# Designing a nanobody against a bacterial cupin protein

The target was a bacterial (S)-ureidoglycine aminohydrolase cupin domain-containing protein.

Target sequence: METILFKKQGEAHFTKEFDGKTTSDRIILPEPDGCRVKVTMFRPKVGFHALDIAYTCDETVHMVSGEIRIHLPDGTDVDLERGDTYLAPAGAVYGLTALANSEVFCVFSQAGDGPLPDDT

Starting nanobody, numbered sequentially rather than by an antibody scheme: QVQLVESGGSLVQPGGSLRLSCAASGRTLSNAVAGWFRQAPGKEREFVAAIVWSNGHTNYADSAKGRFTLSRDNTKNTVYLQMNSLKPDDTAVYYCAALYGGFILRDESNYDYWGQGTQVTVSS

This is the structural model for those sequences.
Amino acid sequence: METILFKKQGEAHFTKEFDGKTTSDRIILPEPDGCRVKVTMFRPKVGFHALDIAYTCDETVHMVSGEIRIHLPDGTDVDLERGDTYLAPAGAVYGLTALANSEVFCVFSQAGDGPLPDDT
Amino acid sequence: QVQLVESGGSLVQPGGSLRLSCAASGRTLSNAVAGWFRQAPGKEREFVAAIVWSNGHTNYADSAKGRFTLSRDNTKNTVYLQMNSLKPDDTAVYYCAALYGGFILRDESNYDYWGQGTQVTVSS
């Protein structure tokens, strides 16, 4: 693709819902958009709690608003707020608790010719 | 579309062993999480085990740890569940499921594709 892709507010391909409260907008996807990345906006509500999260691609996360707690396998916790960034490598396992209603910008990618981040 | 076909369900005696297979077609599992869930009569479906295909990371329910083992075969696009030391409480229909991209490995609502199930019965 040699053309710049623009996604304005409200132009996500679709929204996934979890537990009726938490959502994730699928903003950019590899196949329909002809690219090698997936971009989502994850919106956990306060009290969202999940263990054993893992992805098959690298996940880069930037906190747009709110506050989350990342639970590492060694038992340590890391709290993140607006402006903070983390990267979870492919296959890394972690947990997440939303300490406040949050907006979390997520980019899924692979180096080189690895498998594309998929959502179908 | 992805189609998942389980096989290997059977009647076994307590203490016995059984290997379940799940063959995927239409799409490779190489960028998926492959999972096993089970549903006993009158109960809700529950997580058993999952494998993140890319790096082989496995996650087991407490009831499966030490007795069940996941493995995968890239060339056959197939995931296996080896079940040892089977108990009557393991009696259930076992479902294979695939989750493309990942997320909460134990949450069945995250899985996109499901097989038809294979019956495992453990009784004397």

Every structure and every effect on binding described here came from computation, and none was measured.

## CDR2 and the start of CDR3

The first step combined V52Y and S54T in CDR2, and the modelled interface deteriorated sharply. The binder's Val52 had rested against target Gly91, while its Ser54 had only grazed target Thr56. The variant could not be placed reliably on the target. A tyrosine ring may have been too large for the valine's space, but the two substitutions were not tested apart.

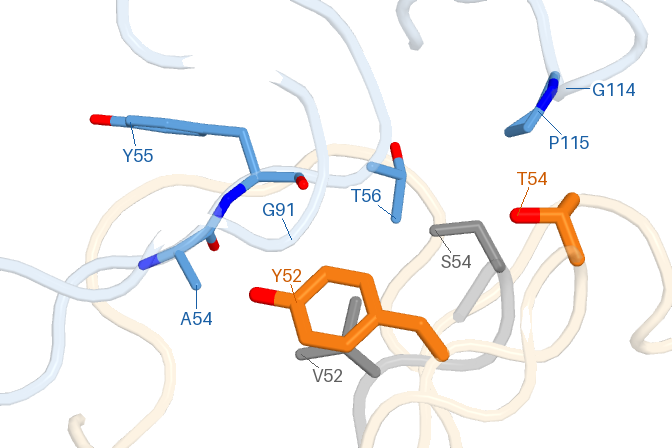
V52Y and S54T near target Tyr55, Thr56, Gly91 and Pro115, with old side chains in gray, new ones in orange and target residues in blue. Each close-up shows one of several predicted models, with close polar atoms joined by dashes; the text counts only contacts that most of the models share.

Y100F, again made on the starting design, left predicted binding essentially unchanged. Phenylalanine lay against target Asp118 as the CDR3 tyrosine had, and binder Asn31 gained a hydrogen bond to the backbone of target Leu116. The tyrosine hydroxyl therefore seemed dispensable.

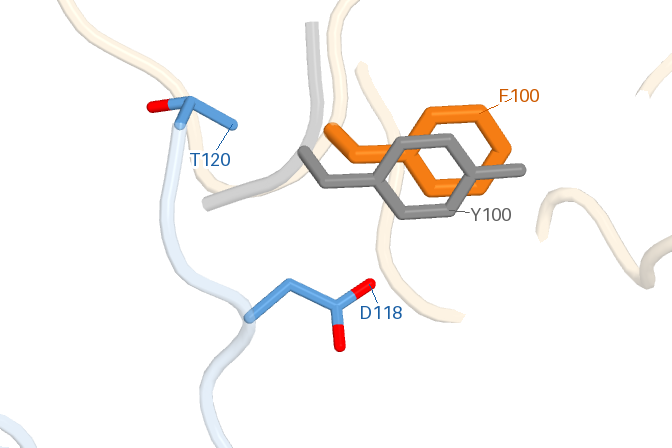
Y100F beside target Asp118 and Thr120.

## The middle of CDR3 and the neighboring loops

N55S together with F103R was strongly disfavored by the calculation. In CDR2, Asn55 had merely brushed target Ala90 and Gly91. In CDR3, however, Phe103 had nestled among target Phe18, Phe42, Ile53 and Tyr55, with its backbone hydrogen-bonded to that of target Ala54. No trustworthy pose emerged for the variant. Putting a charged arginine into that hydrophobic cluster was the likelier cause, although this step did not isolate it.

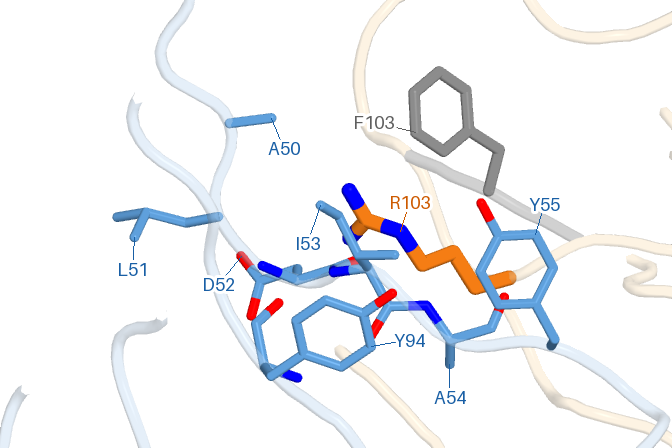
F103R, with the variant laid onto the earlier pose, near target Asp52, Ile53, Ala54 and Tyr55.

The next step, N31G with G102V, was expected to hurt. Binder Asn31 had leaned on target Pro115, whereas glycine only skimmed target Gln110. Binder Gly102 had made little contact, but valine reached target Tyr55, Cys57, Phe108 and Asp119, and its backbone hydrogen-bonded to Asp119.

The nanobody also shifted. Its Val33 settled against target Thr56, but its Asn59 lost a hydrogen bond to target Asp52, and its Phe103 left target Phe18. The new packing may not have repaid the disturbance to existing contacts.

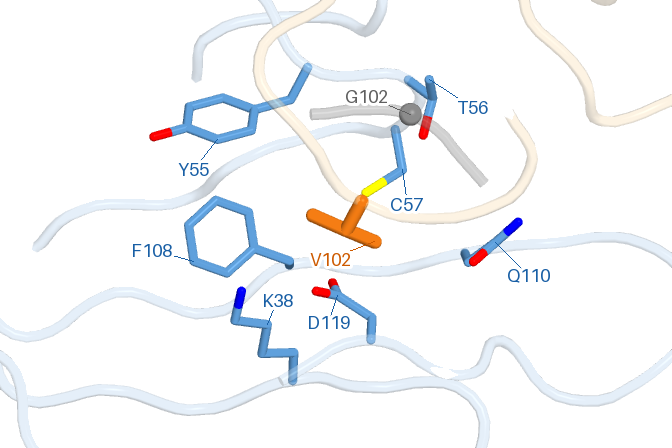
G102V, with the old binder laid onto the new pose, among target Tyr55, Cys57, Phe108 and Asp119.

With V33D in CDR1, the modelled interface deteriorated severely. Val33 had made only glancing contact with target Thr56, yet the aspartate variant had no dependable placement. So light a contact did not explain the result. Possibly the carboxylate was costly to shield from water, or the valine helped support the binder's own loops.

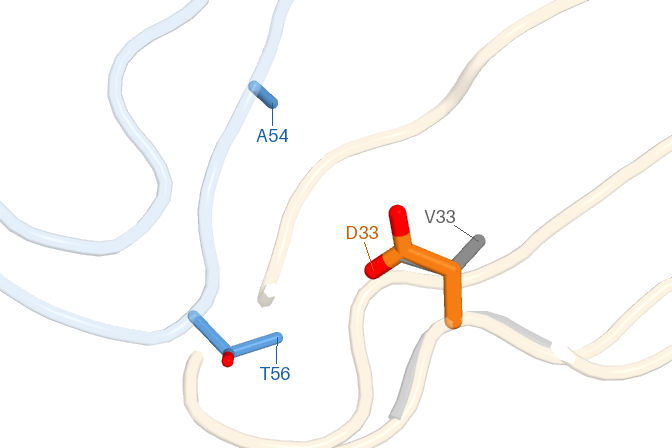
V33D, with the variant laid onto the earlier pose, beside target Ala54 and Thr56.

The calculation was indifferent to Y100W combined with L105I. Tryptophan lay against target Asp118, as tyrosine had. Binder Ile105 preserved leucine's main-chain hydrogen bond with target Asp52 and its contact with target Ala54, and added packing against Asp52. Binder Asn31 also gained hydrogen bonds to target Thr56 and the Leu116 backbone. Both substitutions conserved side-chain character, which probably explained the tolerance, but the added contacts brought no clear predicted benefit.

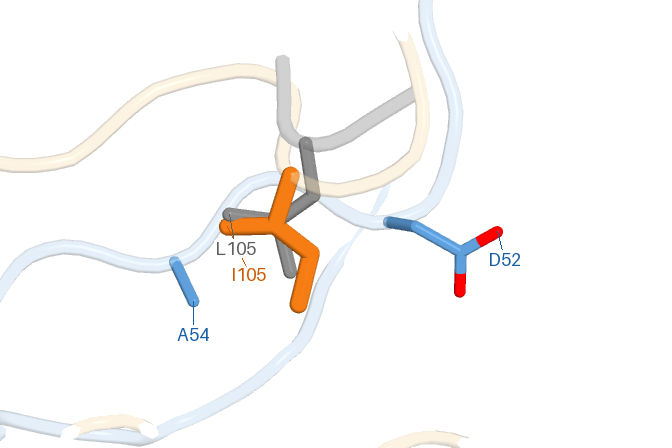
L105I beside target Asp52 and Ala54.

Pairing F103R with R106S was expected to hurt badly. These substitutions removed both the ring that had sat among target Phe18, Phe42, Ile53 and Tyr55 and the arginine that had formed a salt bridge with target Asp52. The variant found no convincing pose. Arginine at binder position 103 had now appeared in two heavily disfavored pairs, which strengthened the suspicion against it and left the cost of R106S unknown.

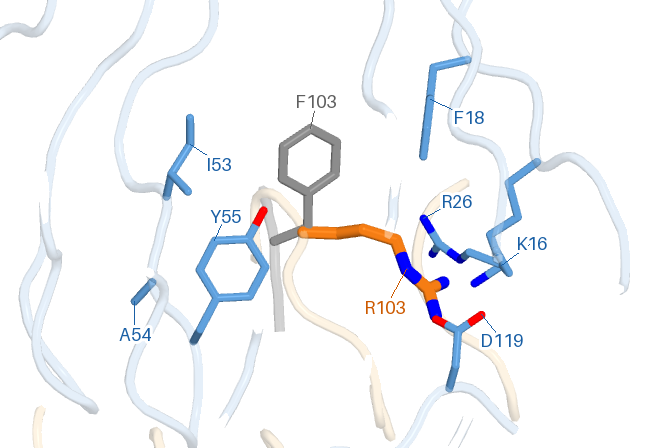
F103R, with the variant laid onto the earlier pose, near target Lys16, Phe18, Arg26, Ile53 and Tyr55.

F103S on its own was disfavored by the calculation. Serine gave up the ring's hydrophobic packing and the main-chain hydrogen bond with target Ala54, making only faint contact with target Ala54, Tyr55 and Thr120. The pose moved, and a new hydrogen bond from the backbone of binder Gly101 to target Thr56 did not make up the difference. This step isolated Phe103, whose ring probably both filled the hydrophobic patch and held the loop in register.

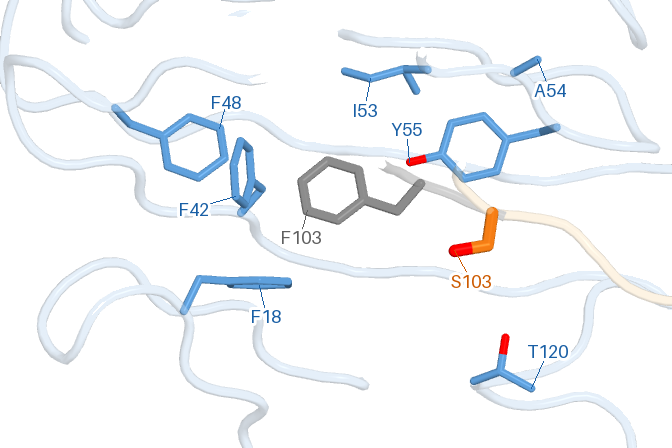
F103S among target Phe18, Phe42, Phe48, Ile53 and Tyr55.

## The target's C-terminal tail and the stretch from Asp52 to Thr56

With Y100I the modelled interface improved, and this variant replaced the starting nanobody as the best design so far. Isoleucine kept the contact with target Asp118 and also packed against target Thr120. Since phenylalanine and tryptophan had offered no clear gain here, a compact, branched aliphatic side chain seemed to fit the target's tail better than a flat ring.

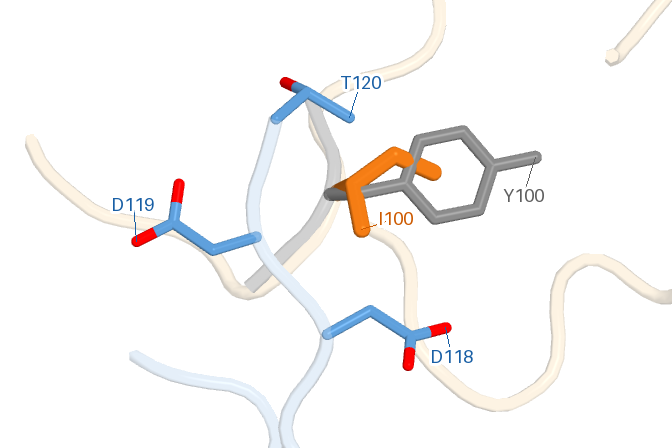
Y100I beside target Asp118, Asp119 and Thr120.

Added to the Y100I design, V33N was heavily disfavored by the calculation. Like valine, asparagine made only marginal contact, here with target Ala54 and Thr56. The backbone of binder Gly101 gained a hydrogen bond to target Asp118, but bonds from binder Ser54 to the target Thr56 backbone and from binder Asp112 to target Thr120 disappeared. A neutral amide had now fared poorly as well as aspartate, suggesting that polarity or shape mattered beyond charge alone.

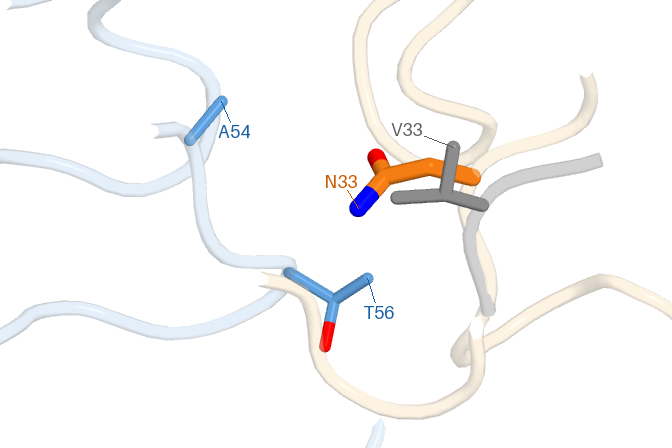
V33N beside target Ala54 and Thr56.

L105Y was expected to hurt greatly. In the best design so far, Leu105 lay against target Asp52 and Ala54 and paired its backbone with that of Asp52. With tyrosine, the complex could not be modelled with confidence. Given the earlier tolerance of isoleucine, the long, rigid phenol may have been unable to fit where the two backbones met.

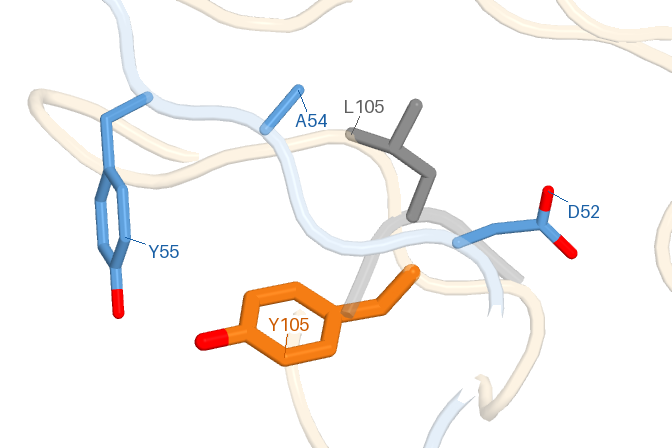
L105Y, with the variant laid onto the earlier pose, near target Asp52, Ala54 and Tyr55.

G101S made the modelled interface deteriorate markedly. The glycine backbone had been hydrogen-bonded to target Thr56, whereas serine only grazed target Thr120. Binder Ile100 took up a backbone bond to Thr56 but lost its packing against Thr120. Binder Ser54 also lost its bond to Thr56, and Phe103 parted from target Phe42. Glycine probably allowed a close approach or a backbone conformation that even a small side chain disrupted.

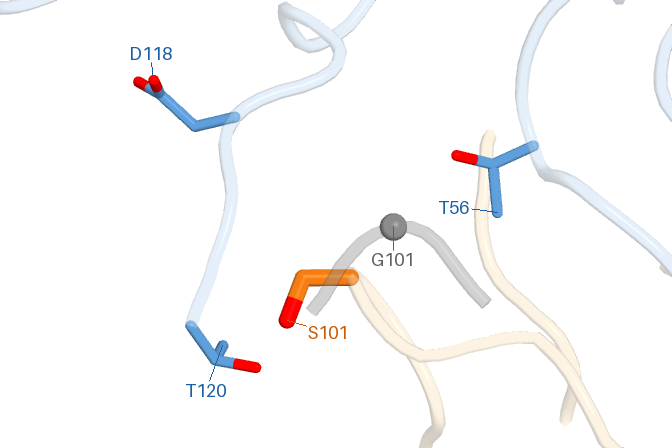
G101S with target Thr56, Asp118 and Thr120.

The calculation strongly disfavored L105D. Where leucine had covered target Asp52 and Ala54 and bonded to the Asp52 backbone, aspartate yielded no credible pose. It removed hydrophobic surface and would have placed a negative charge beside target Asp52, so lost packing and repulsion were both plausible causes.

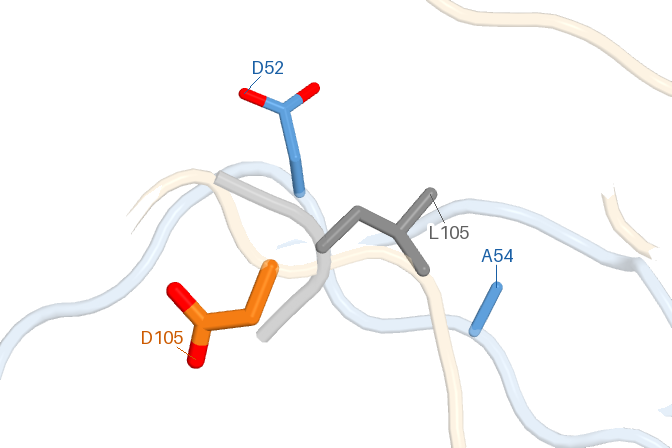
L105D, with the variant laid onto the earlier pose, beside target Asp52 and Ala54.

## CDR2 and CDR3 positions 104 and 105

When V52T and L105F were introduced together, the modelled interface deteriorated steeply. Threonine kept the contact with target Thr56 that Val52 made in the best design so far. Binder Phe105, however, lost the main-chain bond to target Asp52 and scarcely reached that residue or Ala54. The nanobody shifted, breaking the hydrogen bonds from its Asn59 to target Asp52 and from its Asp112 to target Thr120. The result echoed L105Y and suggested that rings fitted poorly here, although V52T could have contributed.

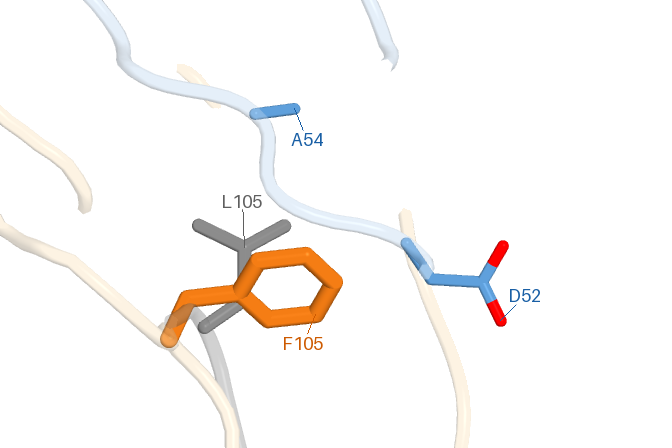
L105F, with the old binder laid onto the new pose, beside target Asp52 and Ala54.

N55S with I104S was expected to help, and both substitutions were carried forward. Binder Ile104 had rested on target Ala50, and serine instead hydrogen-bonded to the backbone of target Leu51. Binder Asn55 had bonded to the backbone of target Ala90, while Ser55 only brushed Ala90 and Gly91. Neighboring Ser54 gained packing against target Thr56 and Pro115, although binder Phe103 lost touch with target Phe42.

A small hydroxyl may have suited the available backbone at target Leu51, and the shorter residue 55 may have let CDR2 settle, but neither substitution could be credited alone. The result also made N55S a less likely culprit in its earlier pairing with F103R.

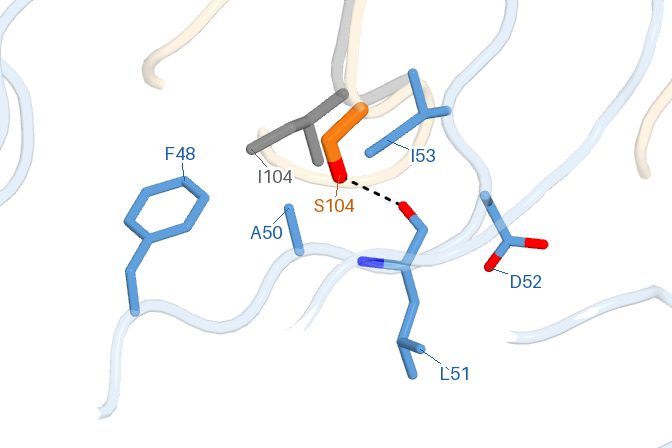
I104S near target Phe48, Ala50, Leu51, Asp52 and Ile53.

## The whole interface

The best design overall carried N55S, Y100I and I104S, and the calculation favored it by a wide margin over the starting nanobody. Its interface was predicted with confidence.

Final sequence: QVQLVESGGSLVQPGGSLRLSCAASGRTLSNAVAGWFRQAPGKEREFVAAIVWSSGHTNYADSAKGRFTLSRDNTKNTVYLQMNSLKPDDTAVYYCAALIGGFSLRDESNYDYWGQGTQVTVSS

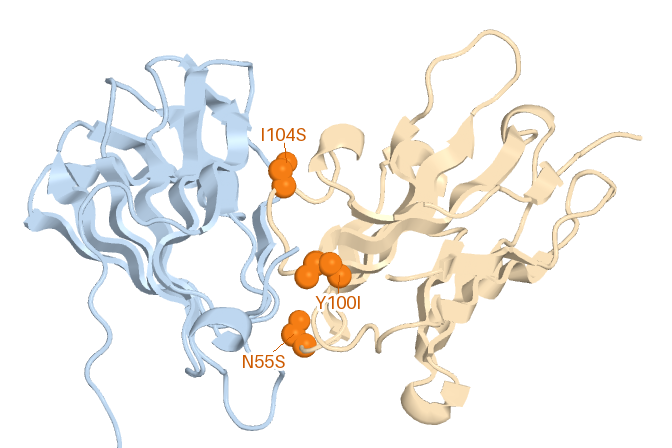
The final complex, with the target in pale blue, the binder in pale orange and the side chains changed by N55S, Y100I and I104S as orange spheres.

In the final model, CDR3 carried the interface, with the backbones of Gly101, Phe103 and Leu105 paired with those of target Thr56, Ala54 and Asp52, respectively. Around this core, binder Asn59 and Arg106 engaged target Asp52, while binder Asn31, Val52 and Ser54 gathered around target Thr56. The separate contributions of these surrounding residues were not isolated.

In the binder, the predictions favored glycine at 101, phenylalanine at 103 for the patch formed by target Phe18, Phe48, Ile53 and Tyr55, and an aliphatic leucine or isoleucine at 105. They preferred isoleucine to an aromatic residue at 100, against the target's tail, and valine at 33 despite its slight contact. Serines at 55 and 104 were favored as a pair.

They disfavored polar replacements at 33 and 103, serine at 101, and a ring or negative charge at 105. Added bulk at 52 or 102 was also suspect, though it was tested only alongside other substitutions. Overall, the predictions favored keeping the backbone pairing and its hydrophobic anchor intact while fitting smaller side chains around them.